Side-chain substitutions in a nanobody against a HEAT repeat protein

The site on this HEAT repeat domain-containing protein from Acidithiobacillaceae poses a problem of mixed chemistry. Aromatic and aliphatic side chains lie among charged ones, across helices, loops and a short stretch of strand, so a binder has to cover nonpolar surface without leaving buried polar groups unpaired.

Target sequence: MNHHYCPLCFAEIPIGVENCPACGRNIEAWERQTPYYDRLIWALKNPHSEVRMGAILSLANQNHAEAAGPLAECAMSYPVDVIQGLAVIRAIKNVPDSPEKVSALQGLSHHAAHAVRVAAEEALNTSTSLRLA

Starting nanobody, 123 residues: QVQLVETGGGLVQPGGSLRLSCTASGFTLYNSLMYWVRQAPGKGLEWLSEIITLTGFSSYADSVKGRFTISRDNAKNTLYLQMNSLQPDDTAVYFCAKLEPPGIPGGPRYFYWGQGTQVTVSS

Structure prediction before any mutation:
């Protein structure tokens, strides 16, 4: 098992360490016990952009509409990372249609980056949840 | 300022039950990693349970698995620990805790702790 960051506390750790030296948690046990979706949701809070980006791309394939809120929160928390913000929009578009998806995109239409606001507005114009009404 | 306040401790006979509450303020519980931890007299801290409050996924230490249940009510900003089949060895001060991960690489991590609530299991 190769870890550069503790999946719980996000401390940088040696590859192959059994227990995180910063928080004490057994990493293999946590990863074995915690479903993949739950691990991805928590990873959106990781301060390292490469970890967040991996989680964003993976959540796009998890078919869970409830991911839209945490995805939008991630983009709003890192407003200068325009590439990540656009990846979040793409991921939210791929999750099932729901009121949560619409609310997430509405929040992102107020993002600090113009490109993210435009992408969120375009996604809202094509959302099937509101257009079905 | 993050604050956690535990309530619900007390004296209970062996085999009894208690429900602890942890009321959070200064942050929303909605999307957090939260813990219950205890400290028995003269002992170190013992991790008991954790929950990812967004999804409700939880896990337990072997010593309490099957007897204790962690839960939360995000609308009330409150974490719970239901403790059943209590034994004298469960006597301890019980704390809830929040892990605050760093916002940037190399930034500080924090654990925020409550003041604790005493649970005493005695015949």
């Amino acid at each position: 098992m190769n870890h550069h960051y503790c999946p719980l506390c996000f401390a940088e750790i040696p590859i192959g360490v059994e227990n995180c030296p910063a928080c004490g948690r057994n990493i293999e046990a946590w990863e074995r016990q915690t479903p993949y979706y739950d691990r991805l949701i928590w990873a959106l809070k990781n301060p390292h952009s490469e970890v967040r980006m991996g989680a964003i791309l993976s959540l796009a394939n998890q078919n869970h509409a409830e991911a839209a809120g945490p995805l939008a929160e991630c983009a709003m928390s890192y407003p200068v990372d325009v590439i990540q913000g656009l990846a979040v929009i793409r991921a939210i578009k791929n999750v099932p249609d729901s009121p949560e998806k619409v609310s997430a995109l509405q929040g992102l239409s107020h993002h600090a980056a113009h490109a993210v606001r435009v992408a969120a507005e375009e996604a809202l114009n094509t959302s099937t949840s509101l257009r079905l009404a | 300022q993050v604050q956690l306040v535990e309530t619900g401790g007390g004296l209970v006979q062996p085999g009894g039950s208690l429900r602890l509450s942890c009321t959070a303020s200064g942050f929303t519980l909605y999307n957090s990693l939260m813990y219950w931890v205890r400290q028995a007299p003269g002992k170190g801290l013992e991790w008991l349970s954790e929950i990812i409050t967004l999804t409700g996924f939880s896990s337990y230490a072997d010593s309490v698995k099957g007897r204790f249940t962690i839960s939360r009510d995000n609308a009330k900003n409150t974490l719970y620990l239901q403790m059943n089949s209590l034994q004298p060895d469960d006597t301890a001060v019980y704390f809830c805790a929040k892990l605050e991960p760093p916002g940037i690489p190399g930034g500080p991590r924090y654990f925020y702790w409550g003041q604790g609530t005493q649970v005493t299991v005695s015949s």

All structures and binding outcomes described here are predicted by computation, and none is measured. Residues are numbered sequentially along each chain, without an antibody numbering scheme, and every substitution is in the binder.

The first candidate carries P101G in CDR3, where the proline rests against target F10 and W42. The substitution seems to hurt predicted binding severely, and no reliable complex emerges. Glycine probably costs both the ring's fit against these aromatics and its stiffening of the loop.

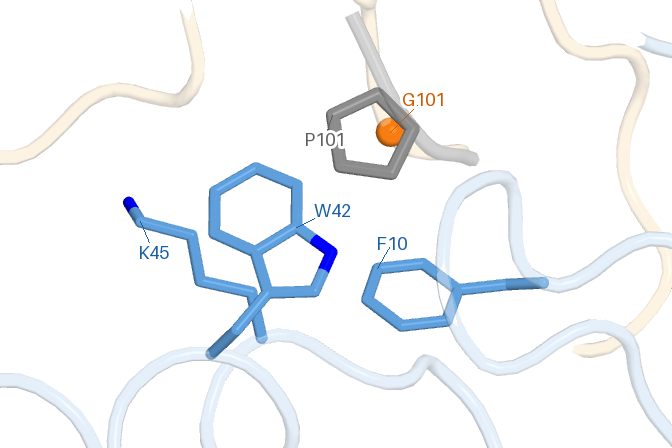
P101G beside target F10, W42 and K45, with the old side chain gray, the new residue orange and target residues blue. Dashes in these pictures mark polar contacts in a single prediction; the text counts only contacts that most of the models share.

Again on the starting design, F57W + L99A changes a CDR2 phenylalanine lying along target Q33, T34, P35 and D38, and a CDR3 leucine touching target C9. With this pair, the modelled binder appears to bind less tightly, and its placement is uncertain. The larger ring may fit poorly, or alanine may leave a gap.

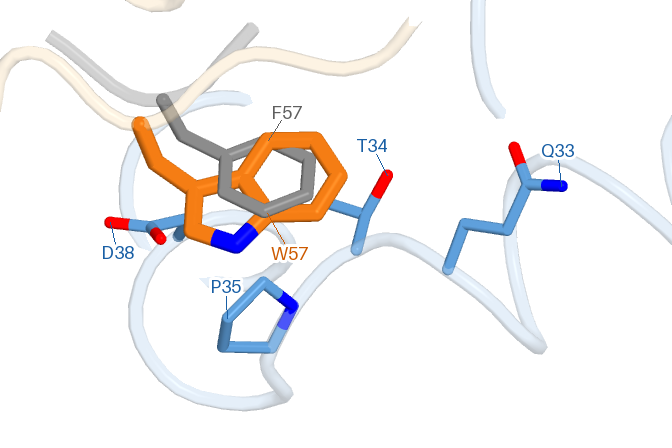
F57W with target Q33, T34, P35 and D38.

N31G + P101A replaces the proline beside target F10 and W42 along with a CDR1 asparagine, which hydrogen-bonds to target E73 and, through its backbone, to target K45. Once both are introduced, the nanobody is predicted to become a much weaker binder, with no dependable bound structure. This agrees with a need for proline at 101, although losing the asparagine may also contribute.

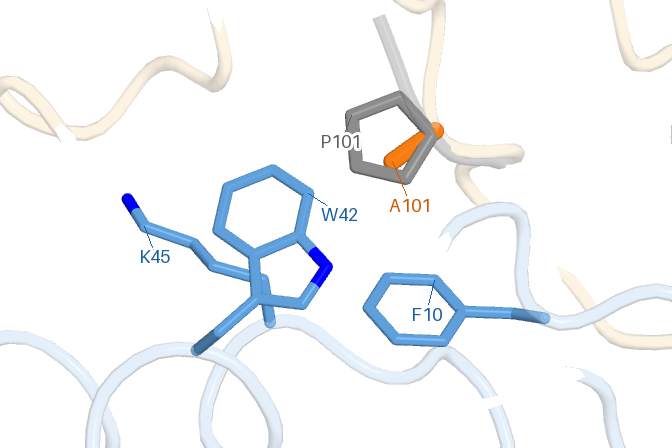
P101A with target F10, W42 and K45.

T55I alters a CDR2 threonine that sits against target Y37 and D38 and hydrogen-bonds to the latter. Versus the starting design, this variant is predicted to be by far the weaker binder, and it cannot be placed with confidence. Isoleucine keeps the branching but lacks the hydroxyl, so it probably leaves the target carboxylate facing a bulkier, nonpolar group.

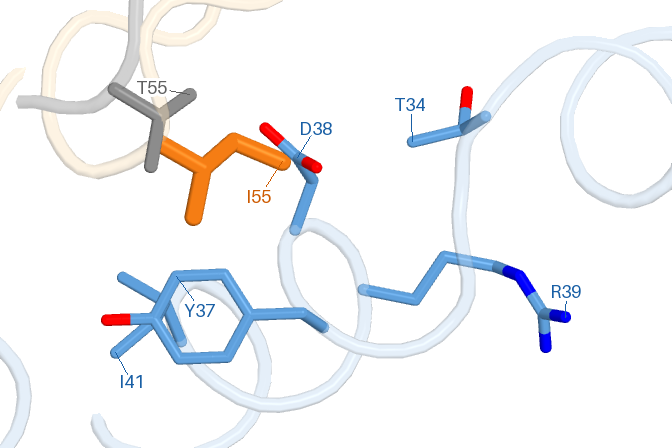
T55I laid onto the earlier design's pose, with target T34, Y37, D38, R39 and I41.

F57T + I104Y exchanges the ring along target Q33 to P35 and D38, together with a CDR3 isoleucine that only grazes target P47. For this candidate, computed binding is much lower, and no clear binding mode is found. Lost aromatic surface or added bulk in CDR3 could each be responsible.

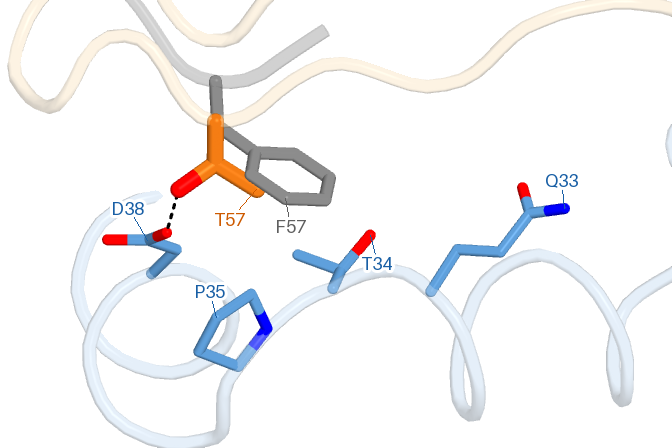
F57T with target Q33, T34, P35 and D38.

F57Y + P102I adds a hydroxyl to that same ring and replaces a CDR3 proline that meets target P47. Grafting the pair onto the starting design loosens its predicted grip and leaves the complex poorly defined. Tyrosine is the milder change chemically, which casts suspicion on the loss of proline, but neither substitution is tested alone.

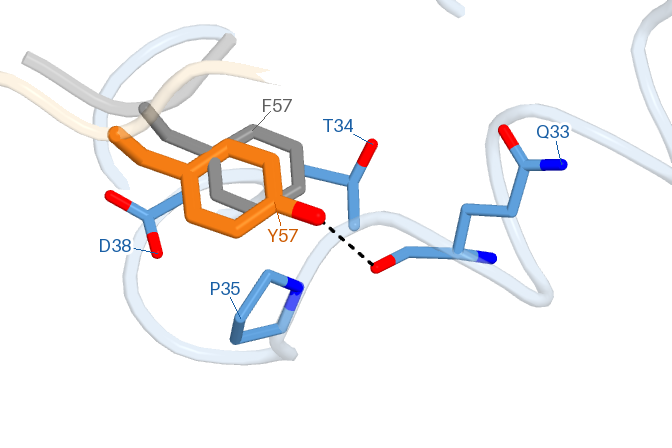
F57Y with target Q33, T34, P35 and D38.

T55A + P105W changes the threonine bonded to target D38 and a CDR3 proline lying against target P47 and H48. The combination seems to hurt predicted binding greatly, and the resulting model is too uncertain to supply contacts. A missing hydroxyl would again account for this, though tryptophan might also crowd the target loop.

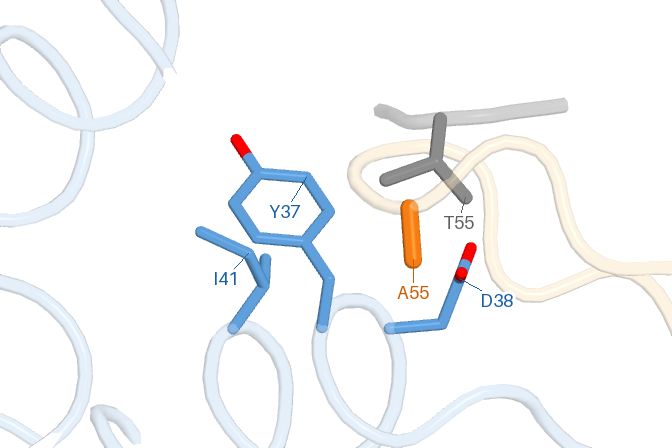
T55A laid onto the earlier design's pose, with target Y37, D38 and I41.

Y35M + T55N substitutes a CDR1 tyrosine in marginal contact with target L8, and the threonine beside target Y37 and D38. With these changes, the binder is expected to bind less tightly. Its position is unresolved, so it is unclear whether asparagine is a poor stand-in for threonine or methionine carries a cost of its own.

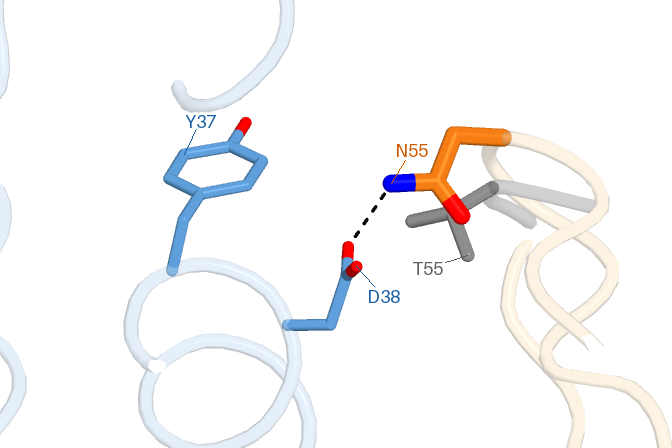
T55N with target Y37 and D38.

L33I + Y35R lies within CDR1, where the leucine touches target W42 and the tyrosine just reaches target L8. Once the pair is introduced, the nanobody becomes a tighter binder in the prediction, and this is now the best design so far. Binder I33 stays against target W42, and R35 hydrogen-bonds to the backbone of target C23, while binder F57 loses contact with target D38. The new hydrogen bond is a plausible source of the gain, although isoleucine may share the credit.

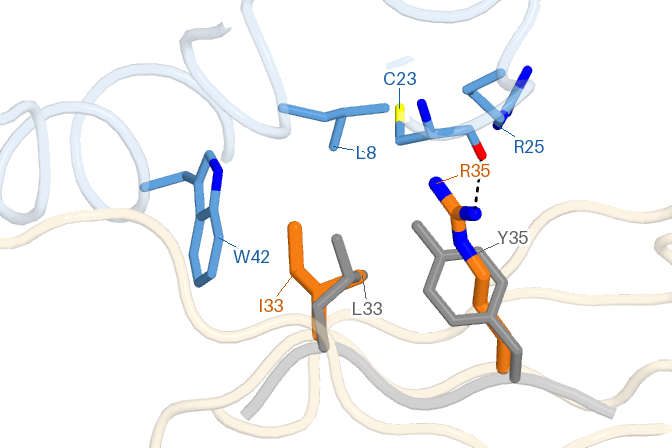
L33I + Y35R with target L8, C23, R25 and W42.

On that background, R109P replaces a CDR3 arginine that contacts target C9 and A11. Versus the best design so far, the variant is predicted to be the stronger binder, and it is carried forward. Proline keeps those contacts and adds target A22. Elsewhere, binder I33 reaches target L8 and binder P102 reaches target F10, while binder N31 parts from target P70. A compact, rigid residue may help the loop seat more closely.

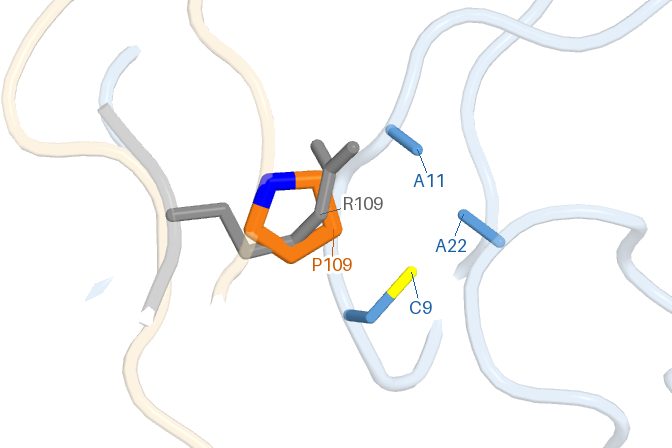
R109P with target C9, A11 and A22.

F57P + L99Y changes the phenylalanine along target Q33, T34 and P35, and the leucine now nestled among target L8, C9 and W42. For this candidate, predicted binding is far lower, and no credible complex forms. Tyrosine may be too large for the leucine's space, or proline may distort CDR2.

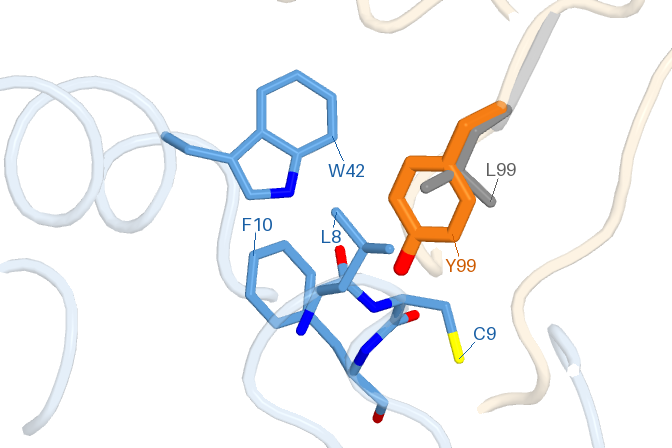
L99Y laid onto the earlier design's pose, with target L8, C9, F10 and W42.

I33M + I52F replaces a CDR1 isoleucine touching target L8 and W42, and a CDR2 isoleucine that at this stage only brushes target T34 and D38. Grafting both onto the best design so far improves its modelled grip, and both are kept. Binder M33 retains the same partners, while F52 lies against target D38, I41 and W42. The ring probably fills space along this helix, though its effect is not separated from that of methionine.

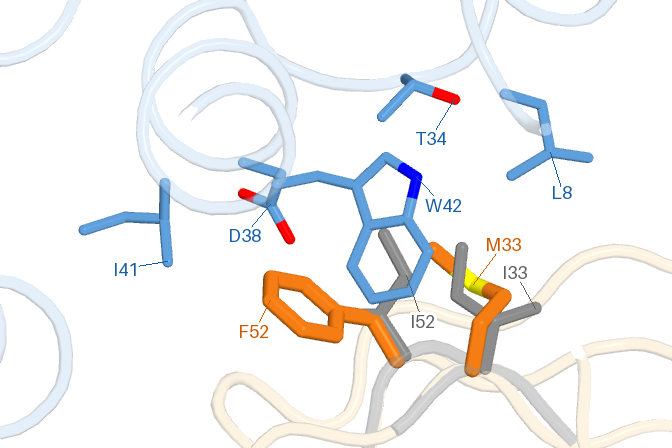
I33M + I52F with target L8, T34, D38, I41 and W42.

P109F puts an aromatic ring in place of the proline beside target C9 and A11. The substitution seems to hurt predicted binding sharply, so proline stays. Phenylalanine touches target C9, A22 and C23, and the backbone of binder G103 gains a hydrogen bond to target Y78, so the contacts do not readily explain the drop. Since arginine also ranks below proline, small size or backbone restraint may be what matters here.

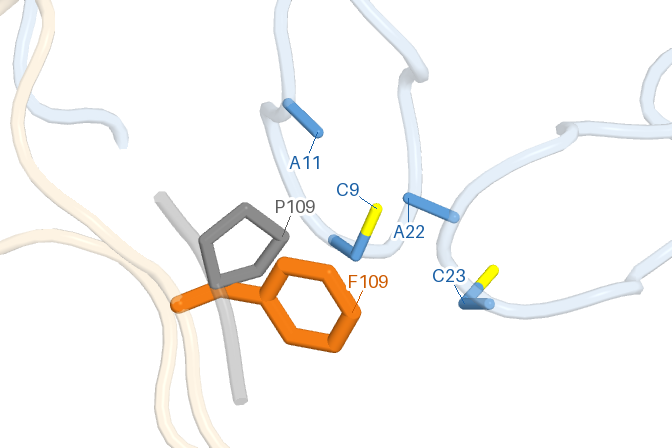
P109F with target C9, A11, A22 and C23.

E50D + F57R shortens a CDR2 glutamate that forms a salt bridge with target R25, and replaces the ring along target Q33 to P35. With this pair, the modelled binder appears to bind about as tightly, and the changes are not adopted. Binder D50 preserves the salt bridge, while R57 contacts target P35 and forms its own salt bridge with target D38. That pairing may offset the lost aromatic contact.

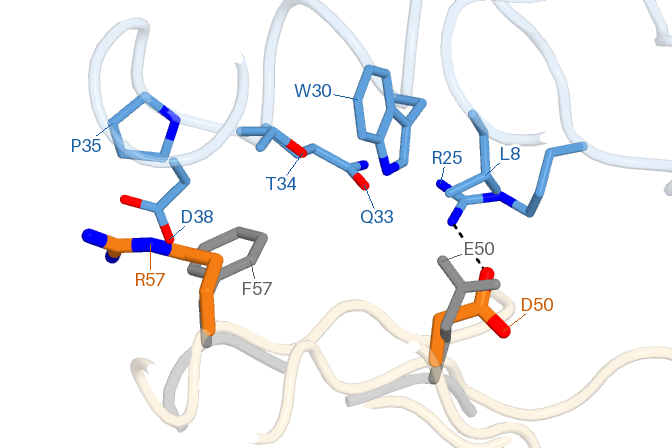
E50D + F57R with target L8, R25, W30, Q33, T34, P35 and D38.

S32F enlarges a CDR1 serine that scarcely reaches target W42. Versus the best design so far, the variant is predicted to be about an equally good binder, and serine is retained. The ring lies against target K45, a contact that apparently brings little net benefit.

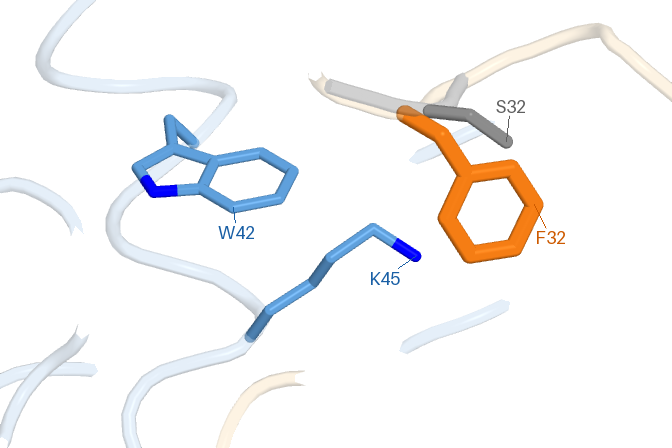
S32F with target W42 and K45.

The best design overall carries L33M + Y35R + I52F + R109P relative to the start. It is predicted to bind far better, with a confidently modelled interface.

Its sequence: QVQLVETGGGLVQPGGSLRLSCTASGFTLYNSMMRWVRQAPGKGLEWLSEIFTLTGFSSYADSVKGRFTISRDNAKNTLYLQMNSLQPDDTAVYFCAKLEPPGIPGGPPYFYWGQGTQVTVSS

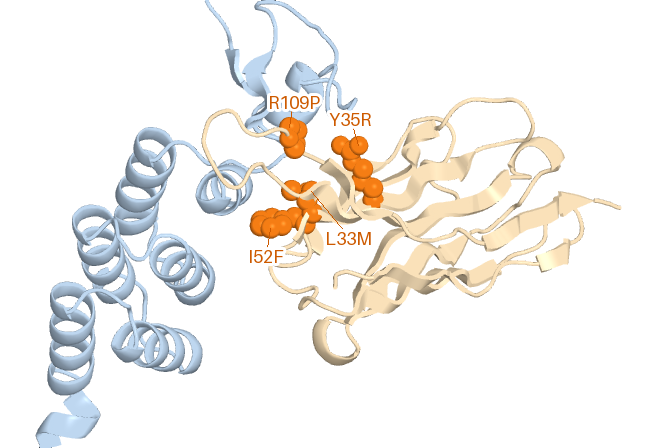
The whole final complex, with the target pale blue, the binder pale orange and side chains that differ from the start as orange spheres.

For this target, the predictions favor nonpolar side chains around its W42 and the neighboring L8, C9, F10 and I41, supplied by binder M33, F52, L99 and P101. They also favor a proline-rich CDR3. Single substitutions support P101 and P109, whereas the evidence for P102 and P105, both against target P47, comes only from paired changes, as does that for M33, R35, F52 and L99.

Around this nonpolar center, the favored design matches polar groups: binder T55 with target D38, binder N31 with target E73 and K45, binder R35 with the backbone of target C23, and an acidic residue at binder position 50 with target R25. Binder position 57 accepts phenylalanine or, alongside D50, arginine, and position 32 accepts serine or phenylalanine. The predictions argue most directly against glycine at 101, a nonpolar replacement such as isoleucine at 55 and a bulky aromatic at 109, even when it makes new contacts.